The starting design is an 87-residue minibinder that lays its second helix and second strand against an AraC-type arabinose-binding/dimerisation domain-containing protein from Cardiobacterium. All the structures here are computed models, and the binding outcomes are predictions drawn from them, not measurements.

Target sequence: MQTLLLHHSGPLGGILANDNQYEIVELRLRAGNEIPPYQNAASIILITLSGSAEIHSNGESAALTPDRIITLAPWQSHTIRATADNTHIIAIKSGSSAP

Starting design: SNLYKKKTFFFDANKINEEFYKELFRRIKKEFGLSDKEARRAVEKLREFILYNREAIAKAEEAGVSLRFKDDKGELYEVVLVLKRKR

Computed backbone of the complex, before any changes:
Amino acid sequence: MQTLLLHHSGPLGGILANDNQYEIVELRLRAGNEIPPYQNAASIILITLSGSAEIHSNGESAALTPDRIITLAPWQSHTIRATADNTHIIAIKSGSSAP
Amino acid sequence: SNLYKKKTFFFDANKINEEFYKELFRRIKKEFGLSDKEARRAVEKLREFILYNREAIAKAEEAGVSLRFKDDKGELYEVVLVLKRKR
């Protein structure tokens, strides 16, 4: 078991954990900040700790808010736009190896 | 939580170019005593994060970017970049 501390102030964000099974990314965004089109071989789990954002993928859109979790399939292209200041998002990328 | 070997590096946010990544590689390798392979892996992860957040970094007067990673022996490291825009 390992404890990963979050950055509640200071840096924009970063990679909190990076190993063969997981990559855990912390994003700290201001309103209007965007993540350009992105996709990954890993499945992605998005958890919003505070603030809000819009996620767009394949003509769909959804809200990133603290009361929901969003998952993305391998290679699912998406964009994210923060809609509130102090938007704090955790992205978990899990390995995509399947027997 | 204090098991990470941590180093903070300061760079000009206006000069995030190939020279920046070459210097970052040199500093990470030297300061942590890492192999070429381990240091290159770390720089690639930082490059990916910086590219994906380039709009937020460009709009900030100062941005902090961190990377936590393990080397091939399982030792824990943290790089913190402080990217400050010079006037």

The binder's strand 2 pairs with the target's L12, G13 and I15 through backbone hydrogen bonds from G64, S66 and R68, while L67 rests on target I15. On helix 2, K45 forms a salt bridge with target E23, F49 covers target G13, G14, I15, V25 and L27, and Y52 meets target Y38. Farther along, N53, A56 and I57 gather around target L12. Each trial makes one or more swaps in the best binder so far, called the parent.

Q: In trial 1, is the binder predicted to be worse than the parent after F32→K + G64→T + K70→E + D72→E?

A: Yes, it is predicted to bind worse. Of these positions, only G64 is firmly engaged in the parent, bonding to the backbone of target L12 and G13. The variant cannot be placed reliably on the target, so no single swap can be blamed.

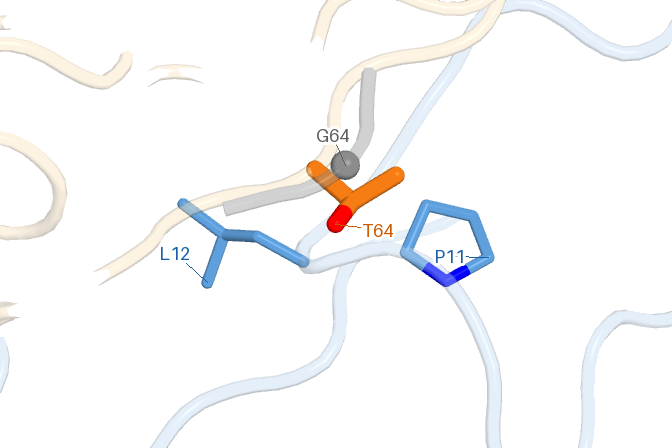
G64→T near target P11 and L12, with the old side chain gray, the new one orange and the target's residues blue. Only one of the repeated predictions is pictured each time, with dashes for its possible hydrogen bonds; some don't hold up in repeat predictions, and the text doesn't count them.

Q: Does Y4→V + L51→F + R54→K + L67→R, in trial 2, give better predicted affinity than the parent has?

A: No, far poorer predicted affinity. In the parent, Y4 hydrogen-bonds to target Q2, R54 lies against target P36, which L51 only grazes, and L67 covers target I15. No dependable pose emerges after the swaps. A charged arginine may suit the nonpolar isoleucine poorly, but that swap is not isolated.

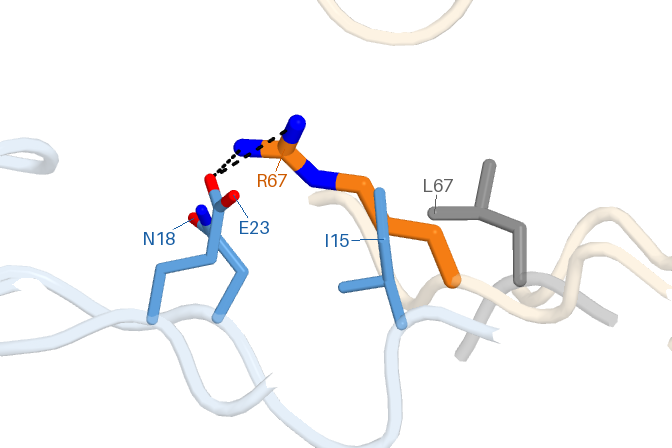
L67→R with target I15, N18 and E23.

Q: If we introduce N53→D + E55→Q + A56→M + L76→A in trial 3, should we expect an improvement?

A: No, expect a steep decline. Beforehand, N53 and A56 both touch target L12, and E55 sits near target E34; afterward, the binder's placement is uncertain. Adding charge and bulk beside that leucine is a possible cause.

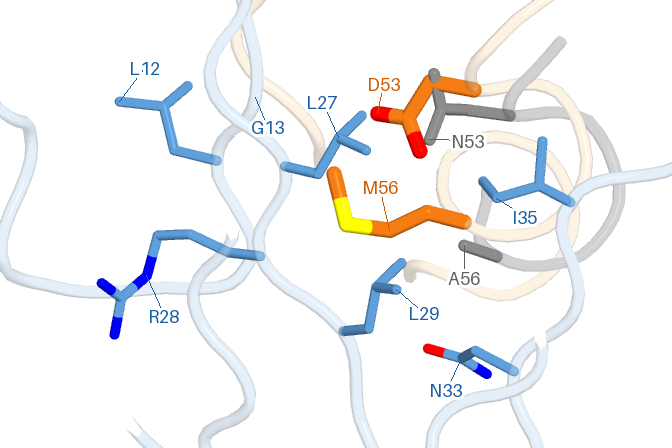
A56→M and N53→D around target L12, L29 and N33.

Q: Is trial 4's G64→T something I'd regret ordering?

A: Not really; predicted binding is about the same, and the parent stays. Threonine keeps the backbone bonds to target L12 and G13 and adds contact with target P11, while binder E48 comes near the like-charged target E23. This strand position apparently does not require glycine, and the swap alone does not account for trial 1.

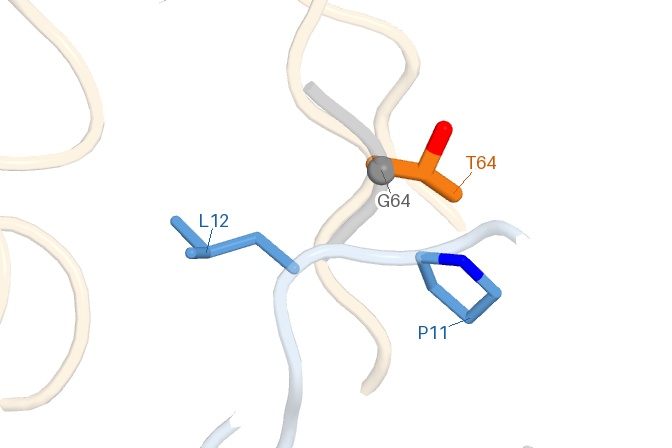
G64→T beside target P11 and L12.

Q: May I ask whether E55→D, in trial 5, is bad news for binding?

A: No, the prediction is good news, and this design becomes the parent. On helix 2, E55 offers only a negative charge close to target E34. Aspartate, one carbon shorter, still has that like charge nearby, but it nestles against the residue and hydrogen-bonds to its backbone. The closer fit probably explains the gain.

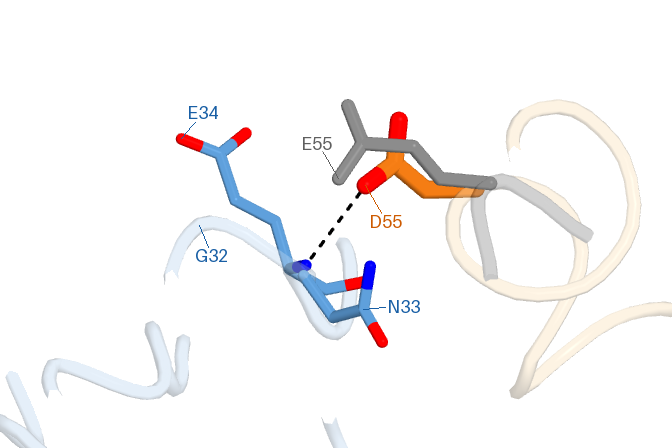
E55→D with target G32, N33 and E34.

Q: Does L76→P leave trial 6 with a worse binder than the parent?

A: Yes, modelled binding is worse. Neither residue at this strand 3 position holds a contact with the target, yet Y4 loses target Q2, F49 loses target I15, and G64 loses its bond to target G13. Proline lacks a backbone NH and fits strands poorly, so it may distort the fold behind the interface.

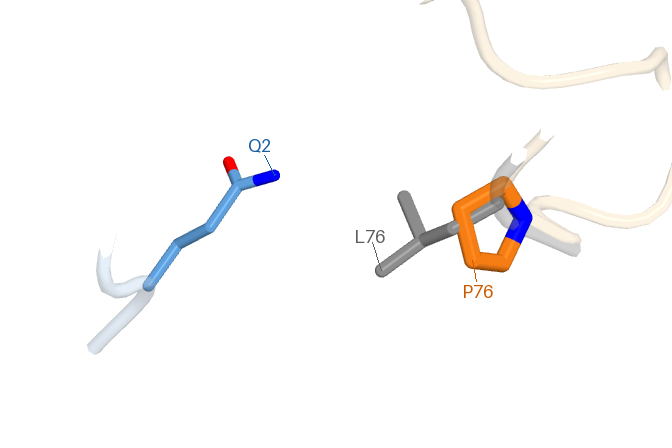
L76→P with target Q2.

Q: Does A56→V give better affinity in trial 7?

A: No, predicted affinity is poorer. Like alanine, valine touches target L12 and N33 from helix 2, but binder G64 loses its backbone bond to target G13. The branched side chain may take up enough room to shift the neighboring strand.

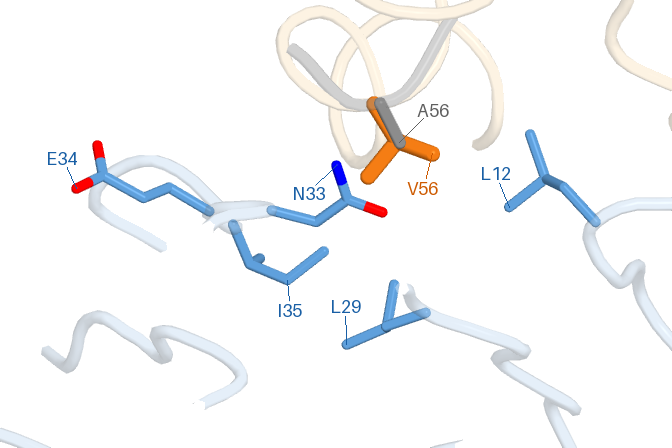
A56→V among target L12, L29 and N33.

Q: With A56→M in trial 8, should we expect the binder to improve?

A: No, expect a decline. Methionine keeps alanine's contacts and reaches target L29 as well, but binder N53 and I57 both come away from target L12. The longer side chain seems to gain its contact at its neighbors' expense.

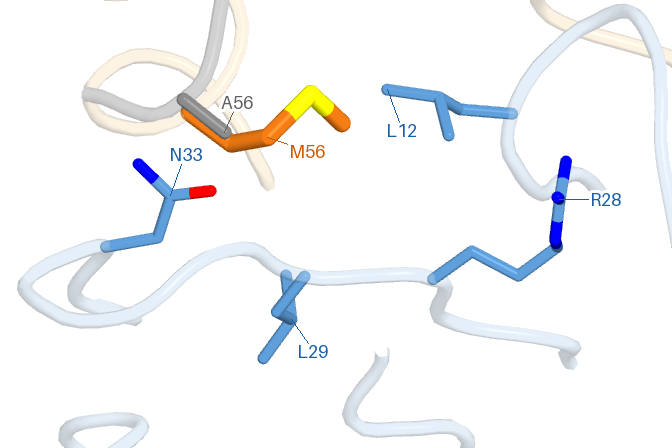
A56→M with target L12, R28, L29 and N33.

Q: Would I regret ordering N53→M + D55→Q + L67→K + R68→Q from trial 9?

A: Probably; predicted binding gets much worse. All four original residues touch the target: N53 at target L12, D55 at target E34, L67 at target I15, and R68 at target L5, I15 and L16. The model finds no trustworthy arrangement for the variant. Losing the aspartate and placing a charge at position 67 are both plausible contributors.

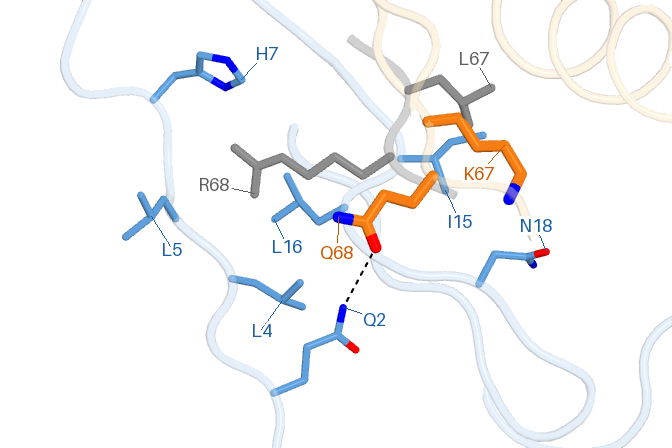
R68→Q and L67→K near target L5, I15 and L16.

Q: Might Y4→V, in trial 10, be bad news for binding?

A: No, the prediction is neither good nor bad, so the parent stays. Valine gives up the hydrogen bond from this binder loop to target Q2 and makes no lasting contact in its place. That bond appears to contribute little.

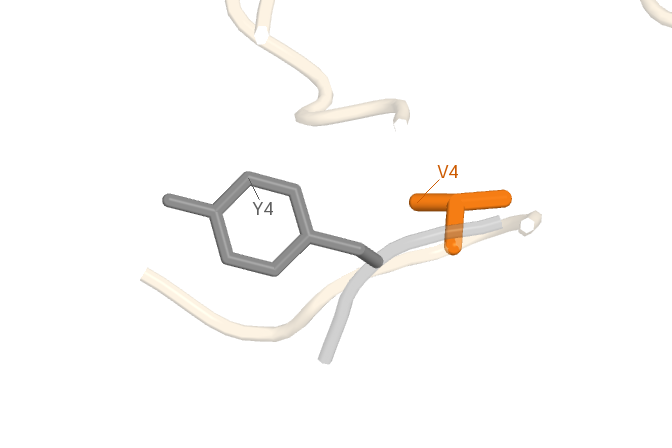
Y4→V, with the old binder laid onto the new pose.

Q: Is the binder worse than the parent after A56→R in trial 11?

A: Yes, it is predicted to bind far worse. Arginine adds contact with target L29 and hydrogen bonds to the backbone of target L12 and R28. However, binder K59 loses its bond to target G32, and G64 unpairs from target L12 and G13. Accommodating so large a residue probably pries the surrounding interface apart.

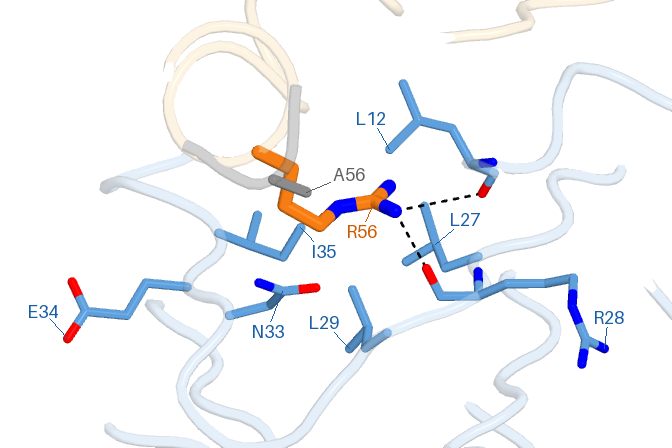
A56→R among target L12, R28, L29 and N33.

Q: Does trial 12's A56→H improve on the parent's affinity?

A: No, computed affinity is poorer. Histidine touches target L12 and N33 just as alanine does, while the bond from binder K59 to target G32 disappears. Together with valine, methionine and arginine, it suggests that space here is limited, whatever the side chain's polarity.

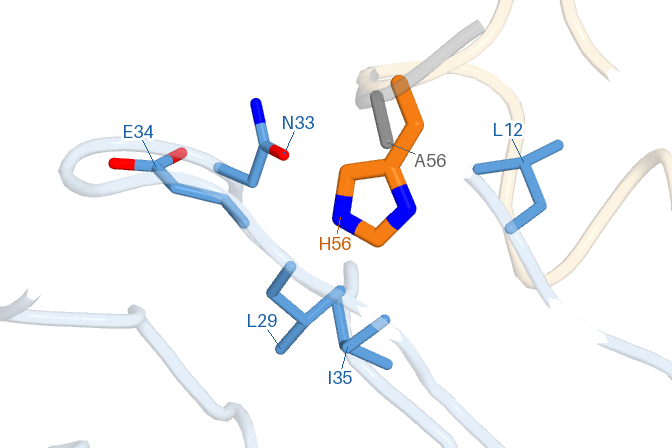
A56→H with target L12, L29 and N33.

Q: If we introduce N2→W in trial 13, should we expect better binding?

A: No, expect no meaningful change, and the swap is not kept. N2, in a loop, only brushes target T3, and tryptophan finds no stable partner. A large nonpolar ring presumably helps little without a surface to cover.

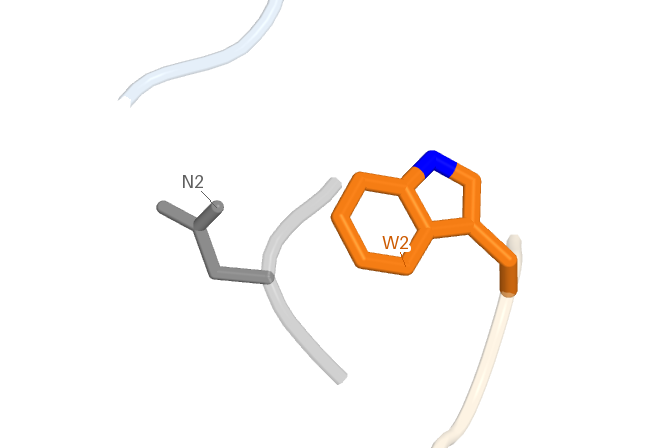
N2→W, with the old binder superimposed on the new pose.

Q: Is I50→F + D55→E + A56→I + L67→Y, from trial 14, an order I'd regret?

A: Probably; modelled binding gets far worse. Position 50 stays off the target, tyrosine at 67 still meets target I15, and isoleucine at 56 adds target L29. Glutamate at 55 gives up the hydrogen bond and packing with target E34, and F49 slips off target G13. Undoing trial 5 and crowding position 56 are likely costs, though their shares are unknown.

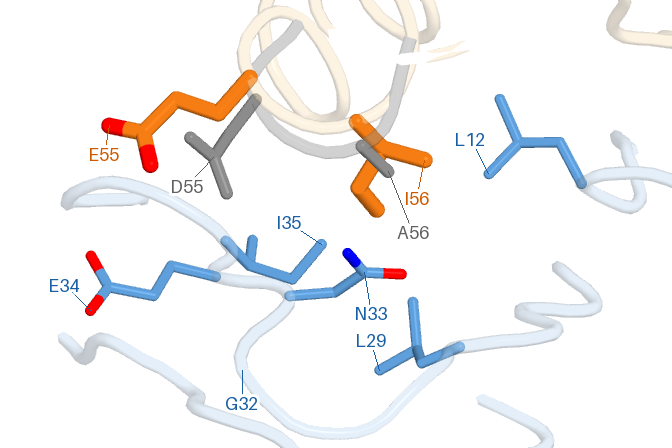
A56→I and D55→E near target L12, L29, N33 and E34.

Q: Could you tell me whether L67→P, in trial 15, is bad news for binding?

A: Yes, the prediction is very bad news. Leucine lies on target I15, between S66 and R68, which both bond to the target's backbone. With proline, the binder has no convincing docked position. The swap probably removes nonpolar packing and bends the pairing strand at once.

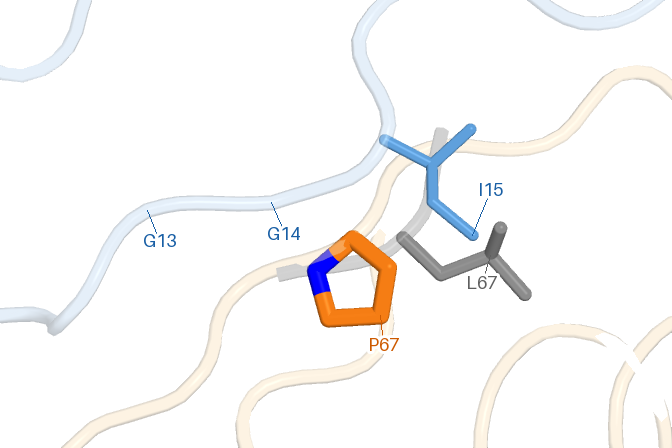
L67→P with target G13, G14 and I15.

Q: In trial 16, is the binder worse than the parent after N53→L + A56→P + R68→N + L81→V?

A: No, it is predicted to bind far better, and it becomes the parent. Leucine at 53 keeps the contact with target L12 and makes it nonpolar. Compact proline at 56 retains target L12 and N33. Asparagine at 68 preserves the pairing with target I15 and the packing on target L16, trading a hydrogen bond to the backbone of target L5 for one to that of L16. Position 81, on strand 3, stays off the target.

The gain comes even though Y4 loses target Q2, I57 loses target L12, and G64 loses its bond to target G13. A better match around target L12 and the new bond at position 68 are reasonable explanations, but no swap can be credited alone.

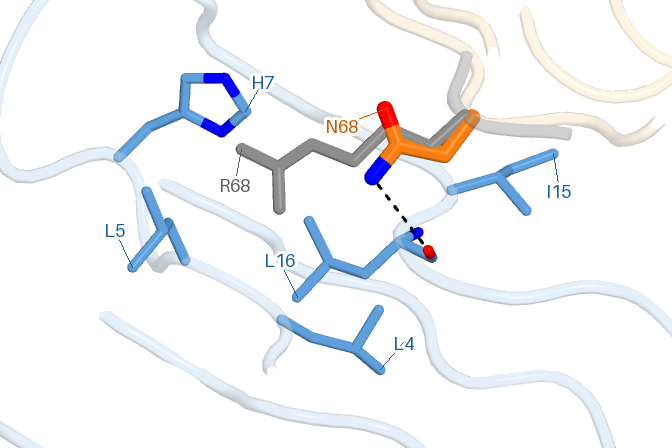
R68→N with target L5, H7, I15 and L16.

Q: Does L51→E, in trial 17, give better affinity than the new parent has?

A: No, poorer affinity is predicted. Leucine and glutamate alike only skim target P36 from helix 2, so the contacts do not explain the decline.

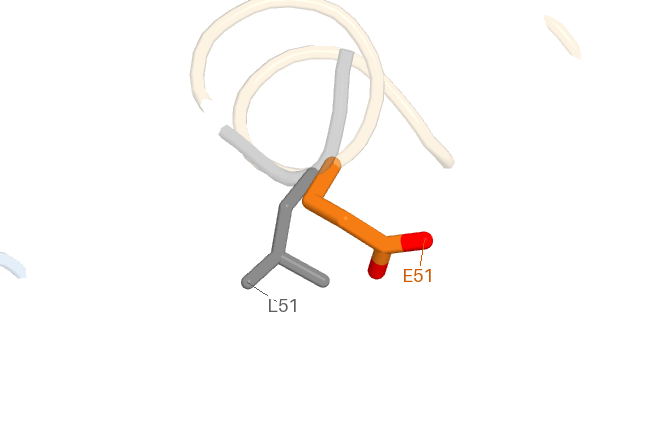
L51→E on the binder.

Q: Should we expect R54→V + P56→M + V65→L + S66→H to improve the binder in trial 18?

A: No, expect a large decline. On strand 2, leucine at 65 gains target L12, and histidine at 66 adds target G14 while keeping its backbone bonds. On helix 2, methionine at 56 reaches target L29, but position 54 loses target P36 and K59 loses target G32. Bulk at 56 is again a suspect, though the other swaps may share the blame.

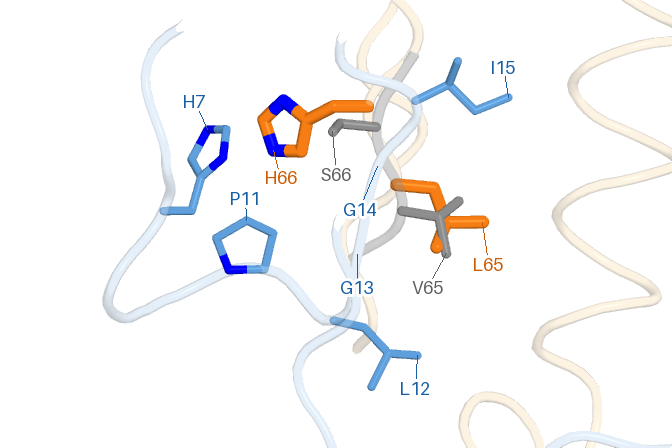
S66→H and V65→L near target L12, G13, G14 and I15.

The best design comes from trial 16. It carries N53→L + E55→D + A56→P + R68→N + L81→V, has a confidently modelled interface, and is predicted to bind far better than the start.

Final design: SNLYKKKTFFFDANKINEEFYKELFRRIKKEFGLSDKEARRAVEKLREFILYLRDPIAKAEEAGVSLNFKDDKGELYEVVVVLKRKR

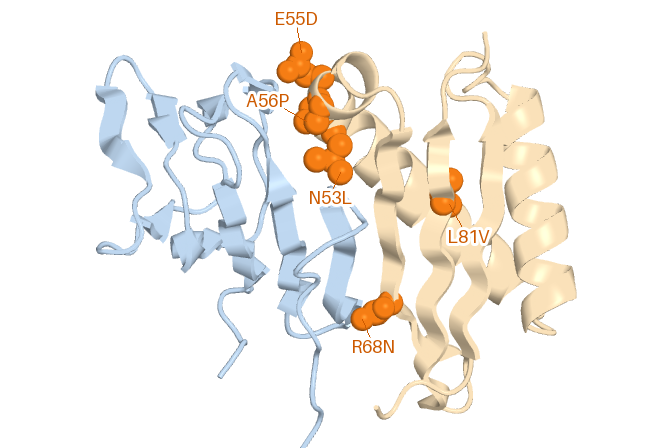
The whole final complex, with the target pale blue, the binder pale orange and the side chains that differ from the start as orange spheres.

Against this target, the predictions favor a binder strand that pairs with target L12, G13 and I15 through positions 64, 66 and 68. Glycine or threonine serves at 64, and leucine at 67 covers target I15. Beside the strand, the best design's helix sets K45 against target E23, F49 over target G13 to I15 and V25, and Y52 on target L27, I35 and Y38, although no trial varies these three. R54 meets target P36, and K59 bonds to the backbone of target G32.

The predictions also favor aspartate over glutamate at 55 and a compact residue, alanine or proline, at 56. Nonpolar L53, P56 and hydrogen-bonding N68 are supported as a group, together with V81. They disfavor branched or bulky side chains at 56, proline at strand positions 67 and 76, and glutamate at 51; charge at 67 also looks risky, though it appears only in combinations. Above all, they favor side chains that fit around target L12 without displacing the binder's neighboring helix and strand.